Substitutions in a minibinder against a MalT-like TPR protein

The target, a MalT-like TPR region domain-containing protein from Bradyrhizobium: MADTLAGLAGQLETRVKALRGADDDAALLAAARDAADQIERRCGAQDADAREALMMVQRWTFNAAADCWPGWSVSDKPINPDNLLAARELAERSLRLVRVLELGPLREATGVWMVGAFDLALGRYDDASQLLREAREQYLAASAPGLVLLTDGYIAIARRVGKHAADGDDLDQICARIAAGGFKDGDEWVAQLRTALQVFAREVSS

The starting binder, 70 residues in three helices: SKAKLLRRARAYLFVAKVINPHLGLISDETVDGLKKIISFLEDNDKITDDEEDKISDFLNDADDIIFDFF

Predicted complex (target, then binder):
Amino acid sequence: MADTLAGLAGQLETRVKALRGADDDAALLAAARDAADQIERRCGAQDADAREALMMVQRWTFNAAADCWPGWSVSDKPINPDNLLAARELAERSLRLVRVLELGPLREATGVWMVGAFDLALGRYDDASQLLREAREQYLAASAPGLVLLTDGYIAIARRVGKHAADGDDLDQICARIAAGGFKDGDEWVAQLRTALQVFAREVSS
Amino acid sequence: SKAKLLRRARAYLFVAKVINPHLGLISDETVDGLKKIISFLEDNDKITDDEEDKISDFLNDADDIIFDFF
Repeated sequence: MADTLAGLAGQLETRVKALRGADDDAALLAAARDAADQIERRCGAQDADAREALMMVQRWTFNAAADCWPGWSVSDKPINPDNLLAARELAERSLRLVRVLELGPLREATGVWMVGAFDLALGRYDDASQLLREAREQYLAASAPGLVLLTDGYIAIARRVGKHAADGDDLDQICARIAAGGFKDGDEWVAQLRTALQVFAREVSS
Repeated sequence: SKAKLLRRARAYLFVAKVINPHLGLISDETVDGLKKIISFLEDNDKITDDEEDKISDFLNDADDIIFDFF
């Protein structure tokens, strides 16, 4: 009882949280991966006593990846592809844990969305679109129409930046639907989509 | 830095929107605070050290709430 998995997870969580405030994405990603490795090494995926610790790993890996996704804001710093690859790997680990722990369809859709979002940042536009459409279908099945439209917006970004023919709803049309849809935070969702377009269109040009 | 704070605030708002409509666990005050931080950072090219510290404190508190629910 004195030397518990929960005690180790608490110590590792403190270390990961401290790095989320730091301006060093590589250090955060490495710390989250190390913490996840230590917990998973100590417990099996099917150990009932391990469920709470693995739920913490699922959160650490998702949140570290999300903190490092460049589409949230314009930055003067160039996008570091090594960090994108490391973050994508953590997003995949988080998604695997969502499925193993059966955390539900909204968390699964969001995990699929995050991996697709990293494929977008990596310039893998066909792969990104495929994953984003999968997430969209899961959000639709979960009756989350705002998240369906938001995901349609990211698919439209991948289509535009990837230079595919404009064979579907354009980002402007999707943003207009979000703004008109009566969603509580629709204006913020439109702002997020506009920002992500700005980030990823600039990276292609440079 | 400003860009890091804005990135965090937007990441947290996204997670709050996924969680909040279906679990009801994140307060309207937290969501409104994130929106205010995003607006402030977008409206101001530079922020003072005091402003950065206050925003960082809010995000650290929001992280504890959001991290526990996702």

The site pairs a nonpolar surface, including target Trp72, Trp113, Leu147 and Leu150, with charged residues such as Arg20, Asp25, Asp185 and Glu188. The binder meets it mainly through helix 1, with support from helices 2 and 3.

All structures and changes in binding here are computed, not measured. Each variant carries substitutions in the binder and is compared with the template, the best design so far.

Q: What happens to affinity when Val18 to Leu and Asp68 to Thr are introduced?

A: Predicted affinity falls sharply. In the template, Val18 on helix 1 rests against target Leu147, while Asp68 on helix 3 has no lasting target partner. Leucine may fit poorly, but the variant gives no reliable complex, and neither substitution is tested alone.

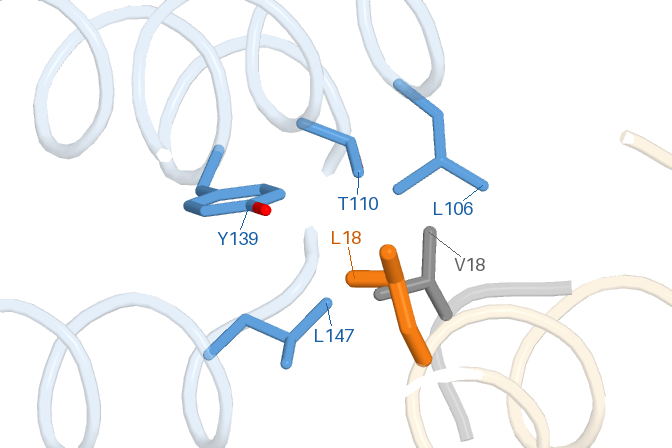
Val18 to Leu near target Leu106 and Leu147, with the old side chain gray, the new one orange and target residues blue. Each close-up shows one of several predicted models, with close polar atoms joined by dashes; the description keeps to bonds found in a majority of the models.

Q: If you tried Tyr12 to Glu with Val15 to Ile, what would you anticipate?

A: Essentially no change in predicted binding. On helix 1, position 12 mostly loses touch with target Arg20, while the larger Ile15 settles against target Phe62. The loss and gain may cancel.

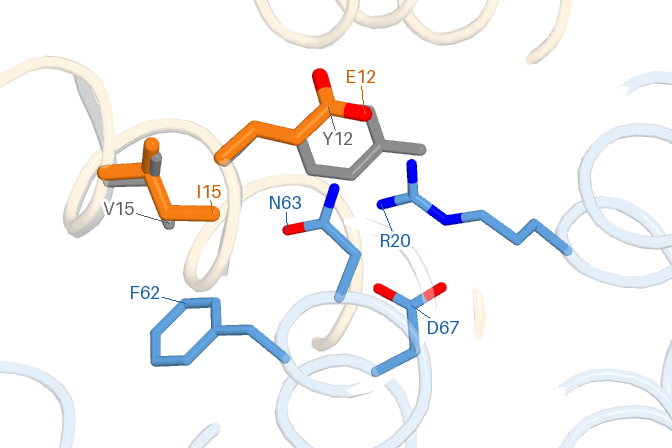
Tyr12 to Glu and Val15 to Ile, near target Arg20 and Phe62.

Q: Any binding penalty from Arg10 to Glu with Ala11 to Ile?

A: Yes, a large predicted penalty, with no dependable placement on the target. Both original helix 1 residues touch target Trp72, and Arg10 also hydrogen-bonds to target Thr195 and forms a salt bridge with Glu188. Putting an acid opposite that glutamate plausibly hurts, though isoleucine may contribute.

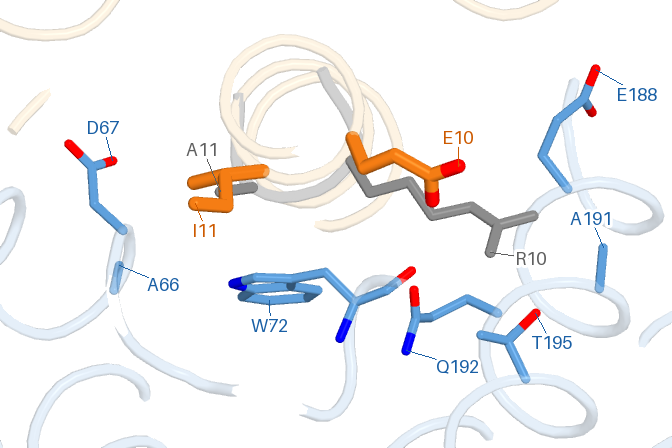
Arg10 to Glu and Ala11 to Ile, near target Trp72, Glu188 and Thr195.

Q: Would Lys4 to Arg with His22 to Ala help or hurt the interaction?

A: Neither, really, in the prediction. Early in helix 1, arginine keeps the salt bridge to target Asp25 and adds a hydrogen bond to the backbone of target Arg20. At the far end, the short alanine only grazes target Leu106, where histidine sits snugly.

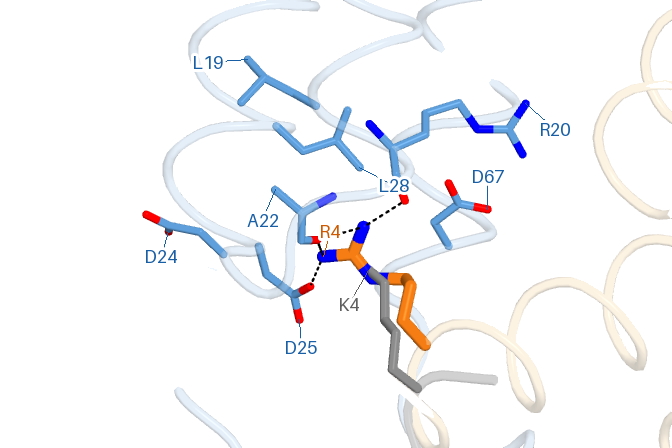
Lys4 to Arg, near target Arg20, Ala22 and Asp25.

Q: What does Val31 to Lys do to affinity?

A: Predicted affinity drops steeply. Val31, on helix 2, only brushes target Asp185, and the variant has no trustworthy bound structure, so contacts do not explain the drop. Perhaps a charge here disturbs the binder's own packing.

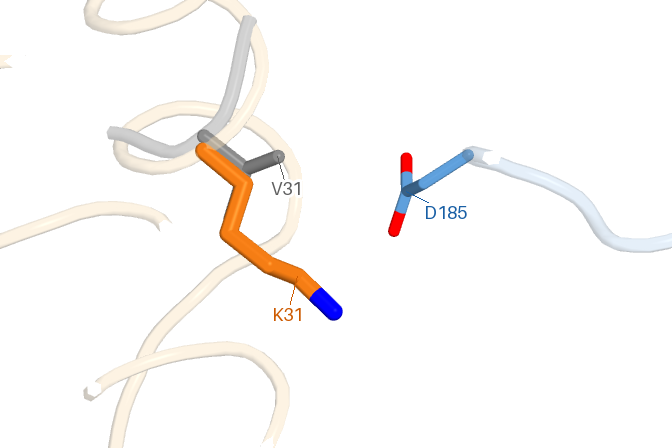
Val31 to Lys, near target Asp185.

Q: What would you expect from Arg10 to Met with Phe14 to Ala?

A: A large decline in predicted binding, with no convincing complex. Methionine cannot replace arginine's salt bridge to target Glu188, and alanine lacks the ring that lies against target Trp72, Trp113 and Leu150. Either loss from helix 1 could be responsible.

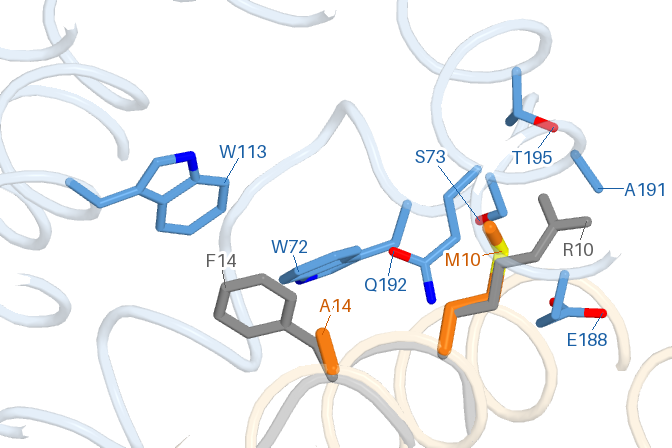
Arg10 to Met and Phe14 to Ala, laid onto the template's pose near target Trp72, Trp113 and Glu188.

Q: Does Leu13 to Gln carry a binding penalty?

A: None is predicted, and no bonus either. Glutamine keeps this helix 1 position against target Glu188 and adds a hydrogen bond to Gln192. However, binder Lys17 loses its salt bridge to target Asp185, one of several shifts that may balance out.

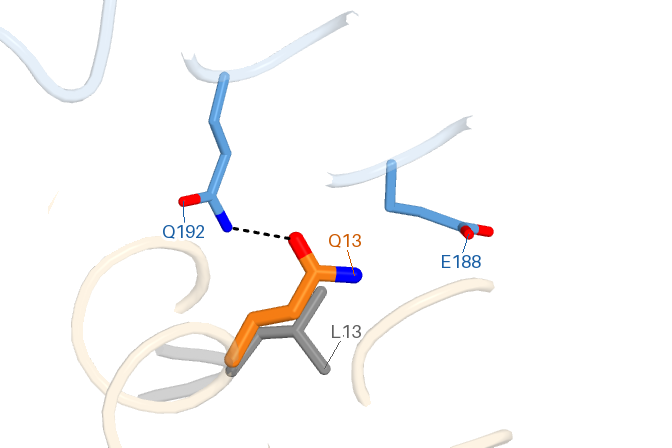
Leu13 to Gln, near target Glu188 and Gln192.

Q: Would Phe14 to Tyr with Asp63 to Glu help or hurt?

A: Neither, as modelled. Tyrosine keeps the ring's nonpolar contacts and hydrogen-bonds to target Tyr139, while Glu63 on helix 3 preserves the salt bridge to target Arg20. Both retain much of the old chemistry, which may be why little changes.

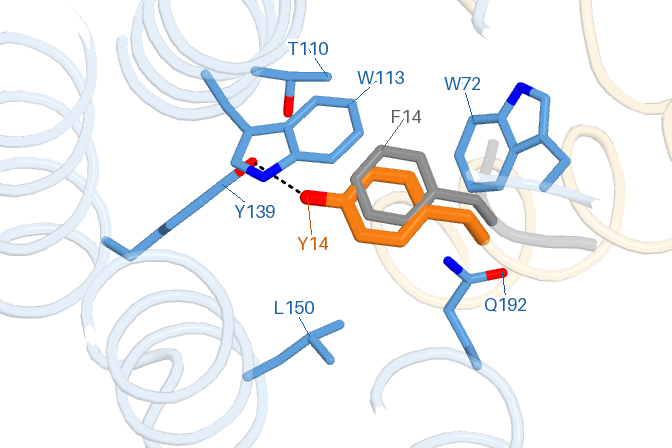
Phe14 to Tyr, near target Trp72, Trp113, Tyr139 and Leu150.

Q: What happens to affinity with Phe67 to Tyr and Phe70 to Met?

A: Predicted affinity holds steady. On helix 3, the ring at 67 trades target Arg20 and Asn63 for target Lys17, Arg59 and Trp60. In the tail, methionine still covers target Phe62. This end seems to accept other bulky side chains.

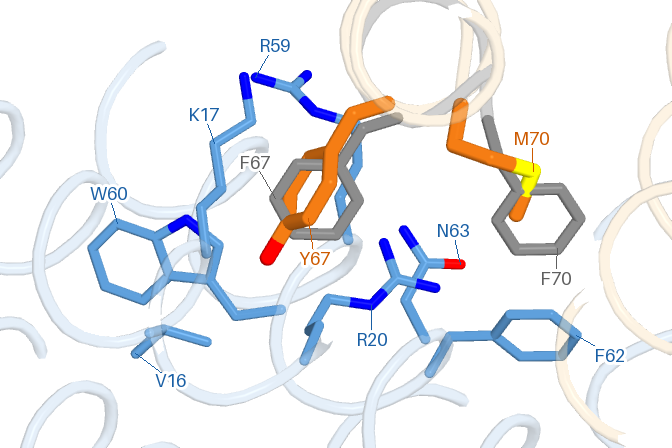
Phe67 to Tyr and Phe70 to Met, near target Arg59, Trp60 and Phe62.

Q: If you tried Pro21 to Val with Asp63 to Ala, what would you anticipate?

A: A large improvement in predicted binding, and this variant becomes the template. Proline makes no stable target contact, whereas valine reaches target Ala144 and Leu147 and restores a backbone NH to helix 1. Ala63 gives up the salt bridge to target Arg20 but still leans on it. Covering more nonpolar surface is a plausible cause, though the credit cannot be divided.

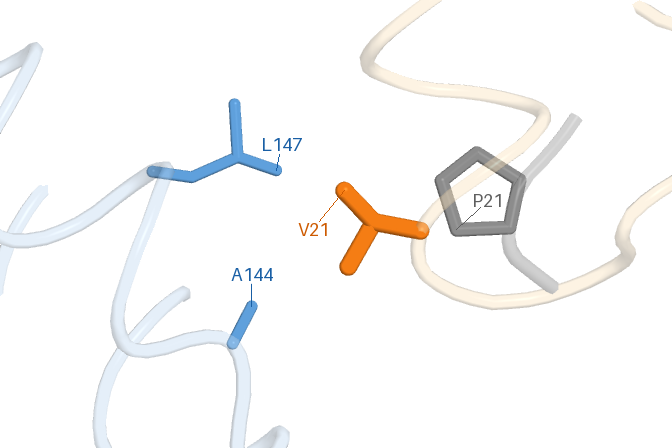
Pro21 to Val, near target Ala144 and Leu147.

Q: Any binding penalty from Asp64 to Pro?

A: Yes, a predicted penalty. Asp64 forms salt bridges with target Lys17 and Arg20, while proline scarcely reaches that lysine. Losing the charge probably matters, and proline may also distort helix 3.

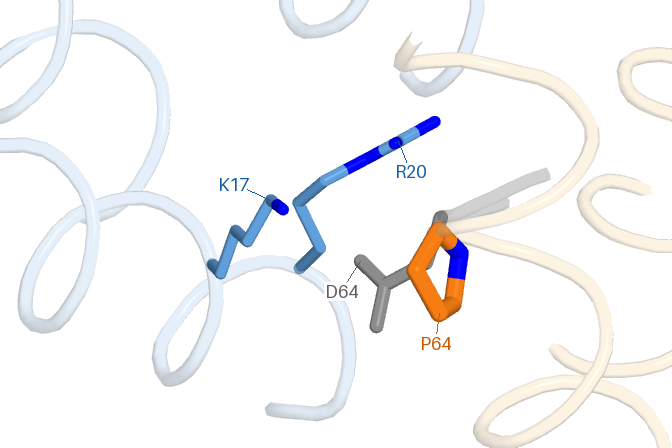
Asp64 to Pro, near target Lys17 and Arg20.

Q: Would Lys4 to Arg alone help or hurt this template?

A: Neither, by prediction. Lysine pairs with target Asp25 and Asp67. Arginine keeps the Asp25 bridge and hydrogen-bonds to the target backbone at Arg20, Ala22 and Asp67. Either positive side chain appears to serve.

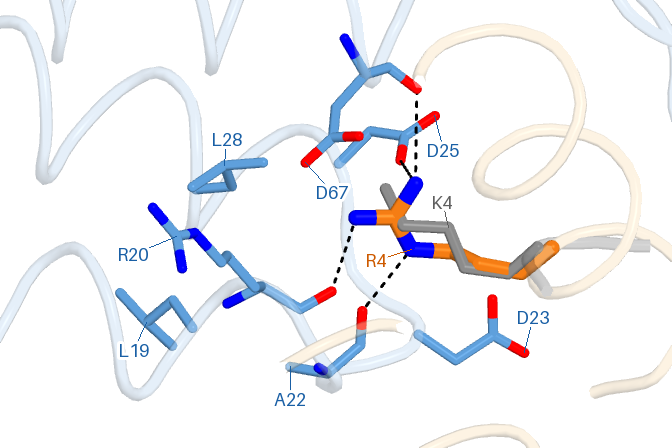
Lys4 to Arg, near target Arg20, Ala22, Asp25 and Asp67.

Q: How does affinity respond to Leu13 to Phe with Phe69 to Tyr?

A: Predicted affinity rises, and both substitutions join the template. Phe13 keeps contact with target Glu188 and extends to Asp185 and Trp189, while binder Lys35 gains a salt bridge to target Asp187. Position 69, on helix 3, retains its backbone hydrogen bond to target Arg107. The contacts point toward the broad ring at 13, but no variant isolates it.

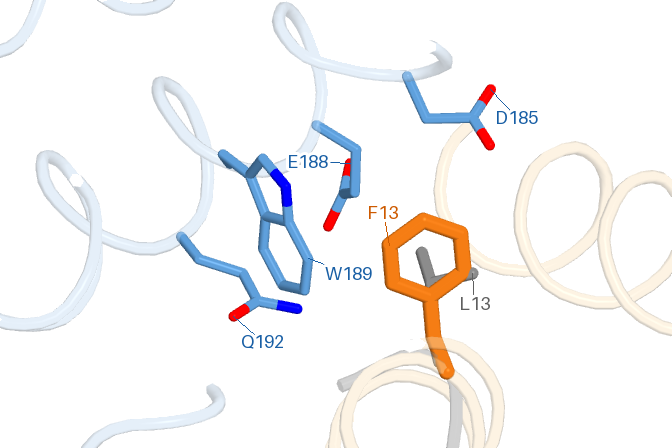
Leu13 to Phe, near target Asp185, Glu188 and Trp189.

Q: What would you expect from Arg7 to Tyr with Val15 to Leu?

A: A steep predicted decline, leaving the binder's position uncertain. In the template's helix 1, Arg7 pairs with target Asp25, hydrogen-bonds to the Asp67 backbone and lies against Trp72, while Val15 touches target Phe62. Removing the charge may be costly, though leucine could also fit badly.

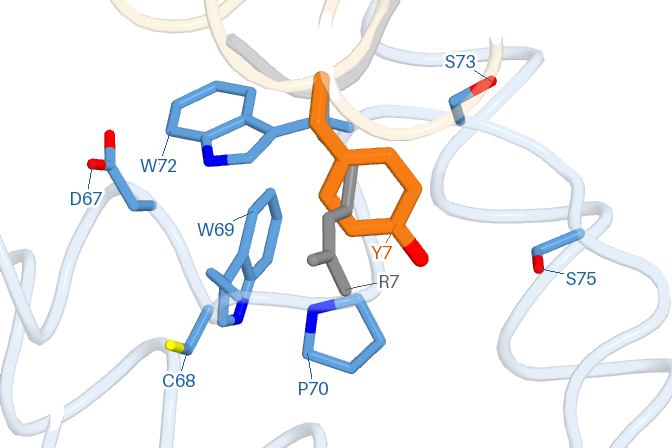
Arg7 to Tyr, near target Asp67 and Trp72.

Q: Any binding penalty from Ala11 to His?

A: None; it's a predicted bonus, and the template takes it on. Histidine keeps alanine's contacts with target Ala66 and Trp72 and adds hydrogen bonds to target Asn63 and Asp67. Its ring seems to fill space while satisfying polar neighbors, and here the gain belongs to a single substitution.

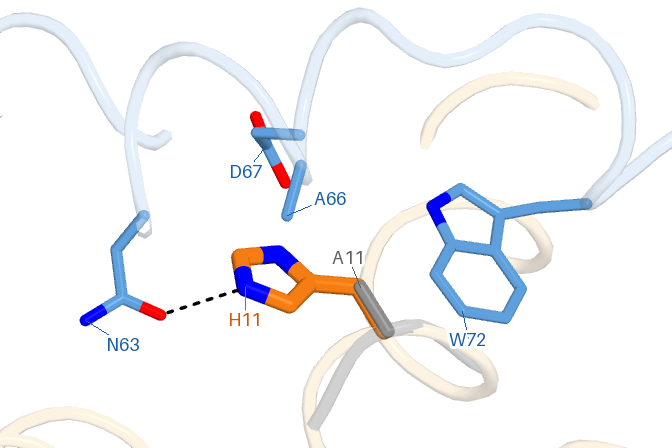
Ala11 to His, near target Asn63, Ala66, Asp67 and Trp72.

Q: Would Phe14 to Met with His22 to Glu help or hurt?

A: Neither, really, as computed. Flexible methionine occupies much the same nonpolar pocket, trading target Thr110 for Leu147. Glu22 touches target Leu106 in place of histidine's contact and hydrogen bond with Ala142.

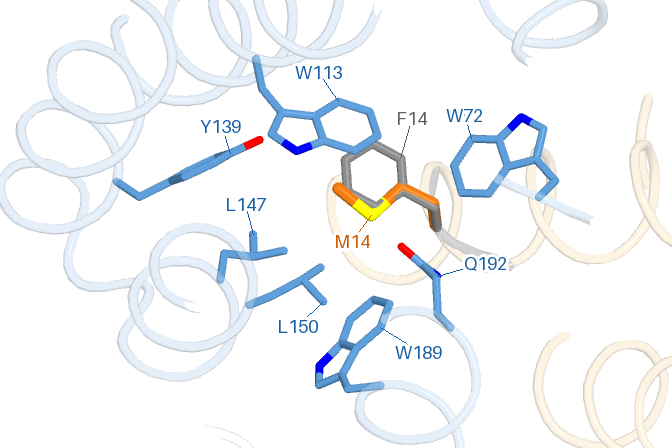
Phe14 to Met, near target Trp72, Trp113, Leu147 and Trp189.

The best design overall carries Ala11 to His, Leu13 to Phe, Pro21 to Val, Asp63 to Ala and Phe69 to Tyr, and is predicted to bind far better than the start.

Its sequence: SKAKLLRRARHYFFVAKVINVHLGLISDETVDGLKKIISFLEDNDKITDDEEDKISDFLNDAADIIFDYF

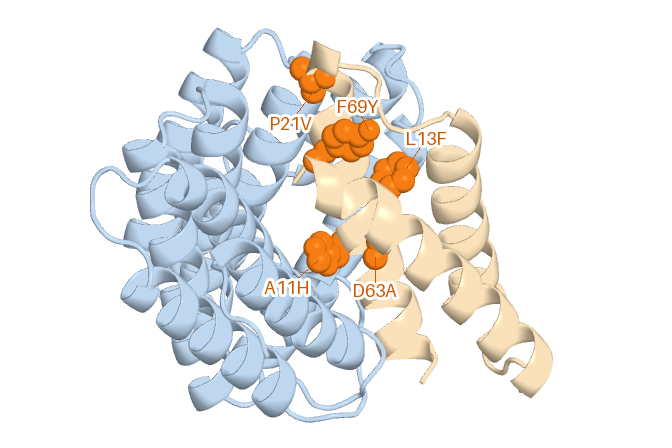
The final complex, with the target pale blue, the binder pale orange and side chains that differ from the start as orange spheres.

So what does this target want? The predictions favor an interface carried by binder helix 1, with positive side chains facing the target's acids: lysine or arginine at 4, and arginine at 7 and 10. They favor histidine at 11, beside target Asn63 and Asp67, and a large, mostly nonpolar residue at 14 among the target's tryptophans, where phenylalanine, tyrosine and methionine all appear acceptable. Phenylalanine at 13 and valine at 21 are also favored, though each is tested only alongside another substitution.

On helix 3, the predictions favor keeping aspartate at 64, opposite target Lys17 and Arg20, while the acid at 63 appears dispensable. They argue against lysine at 31 and proline at 64. With less certainty, because the substitutions come in pairs, they also argue against removing the arginines at 7 and 10, shrinking 14 to alanine, or placing leucine at 18.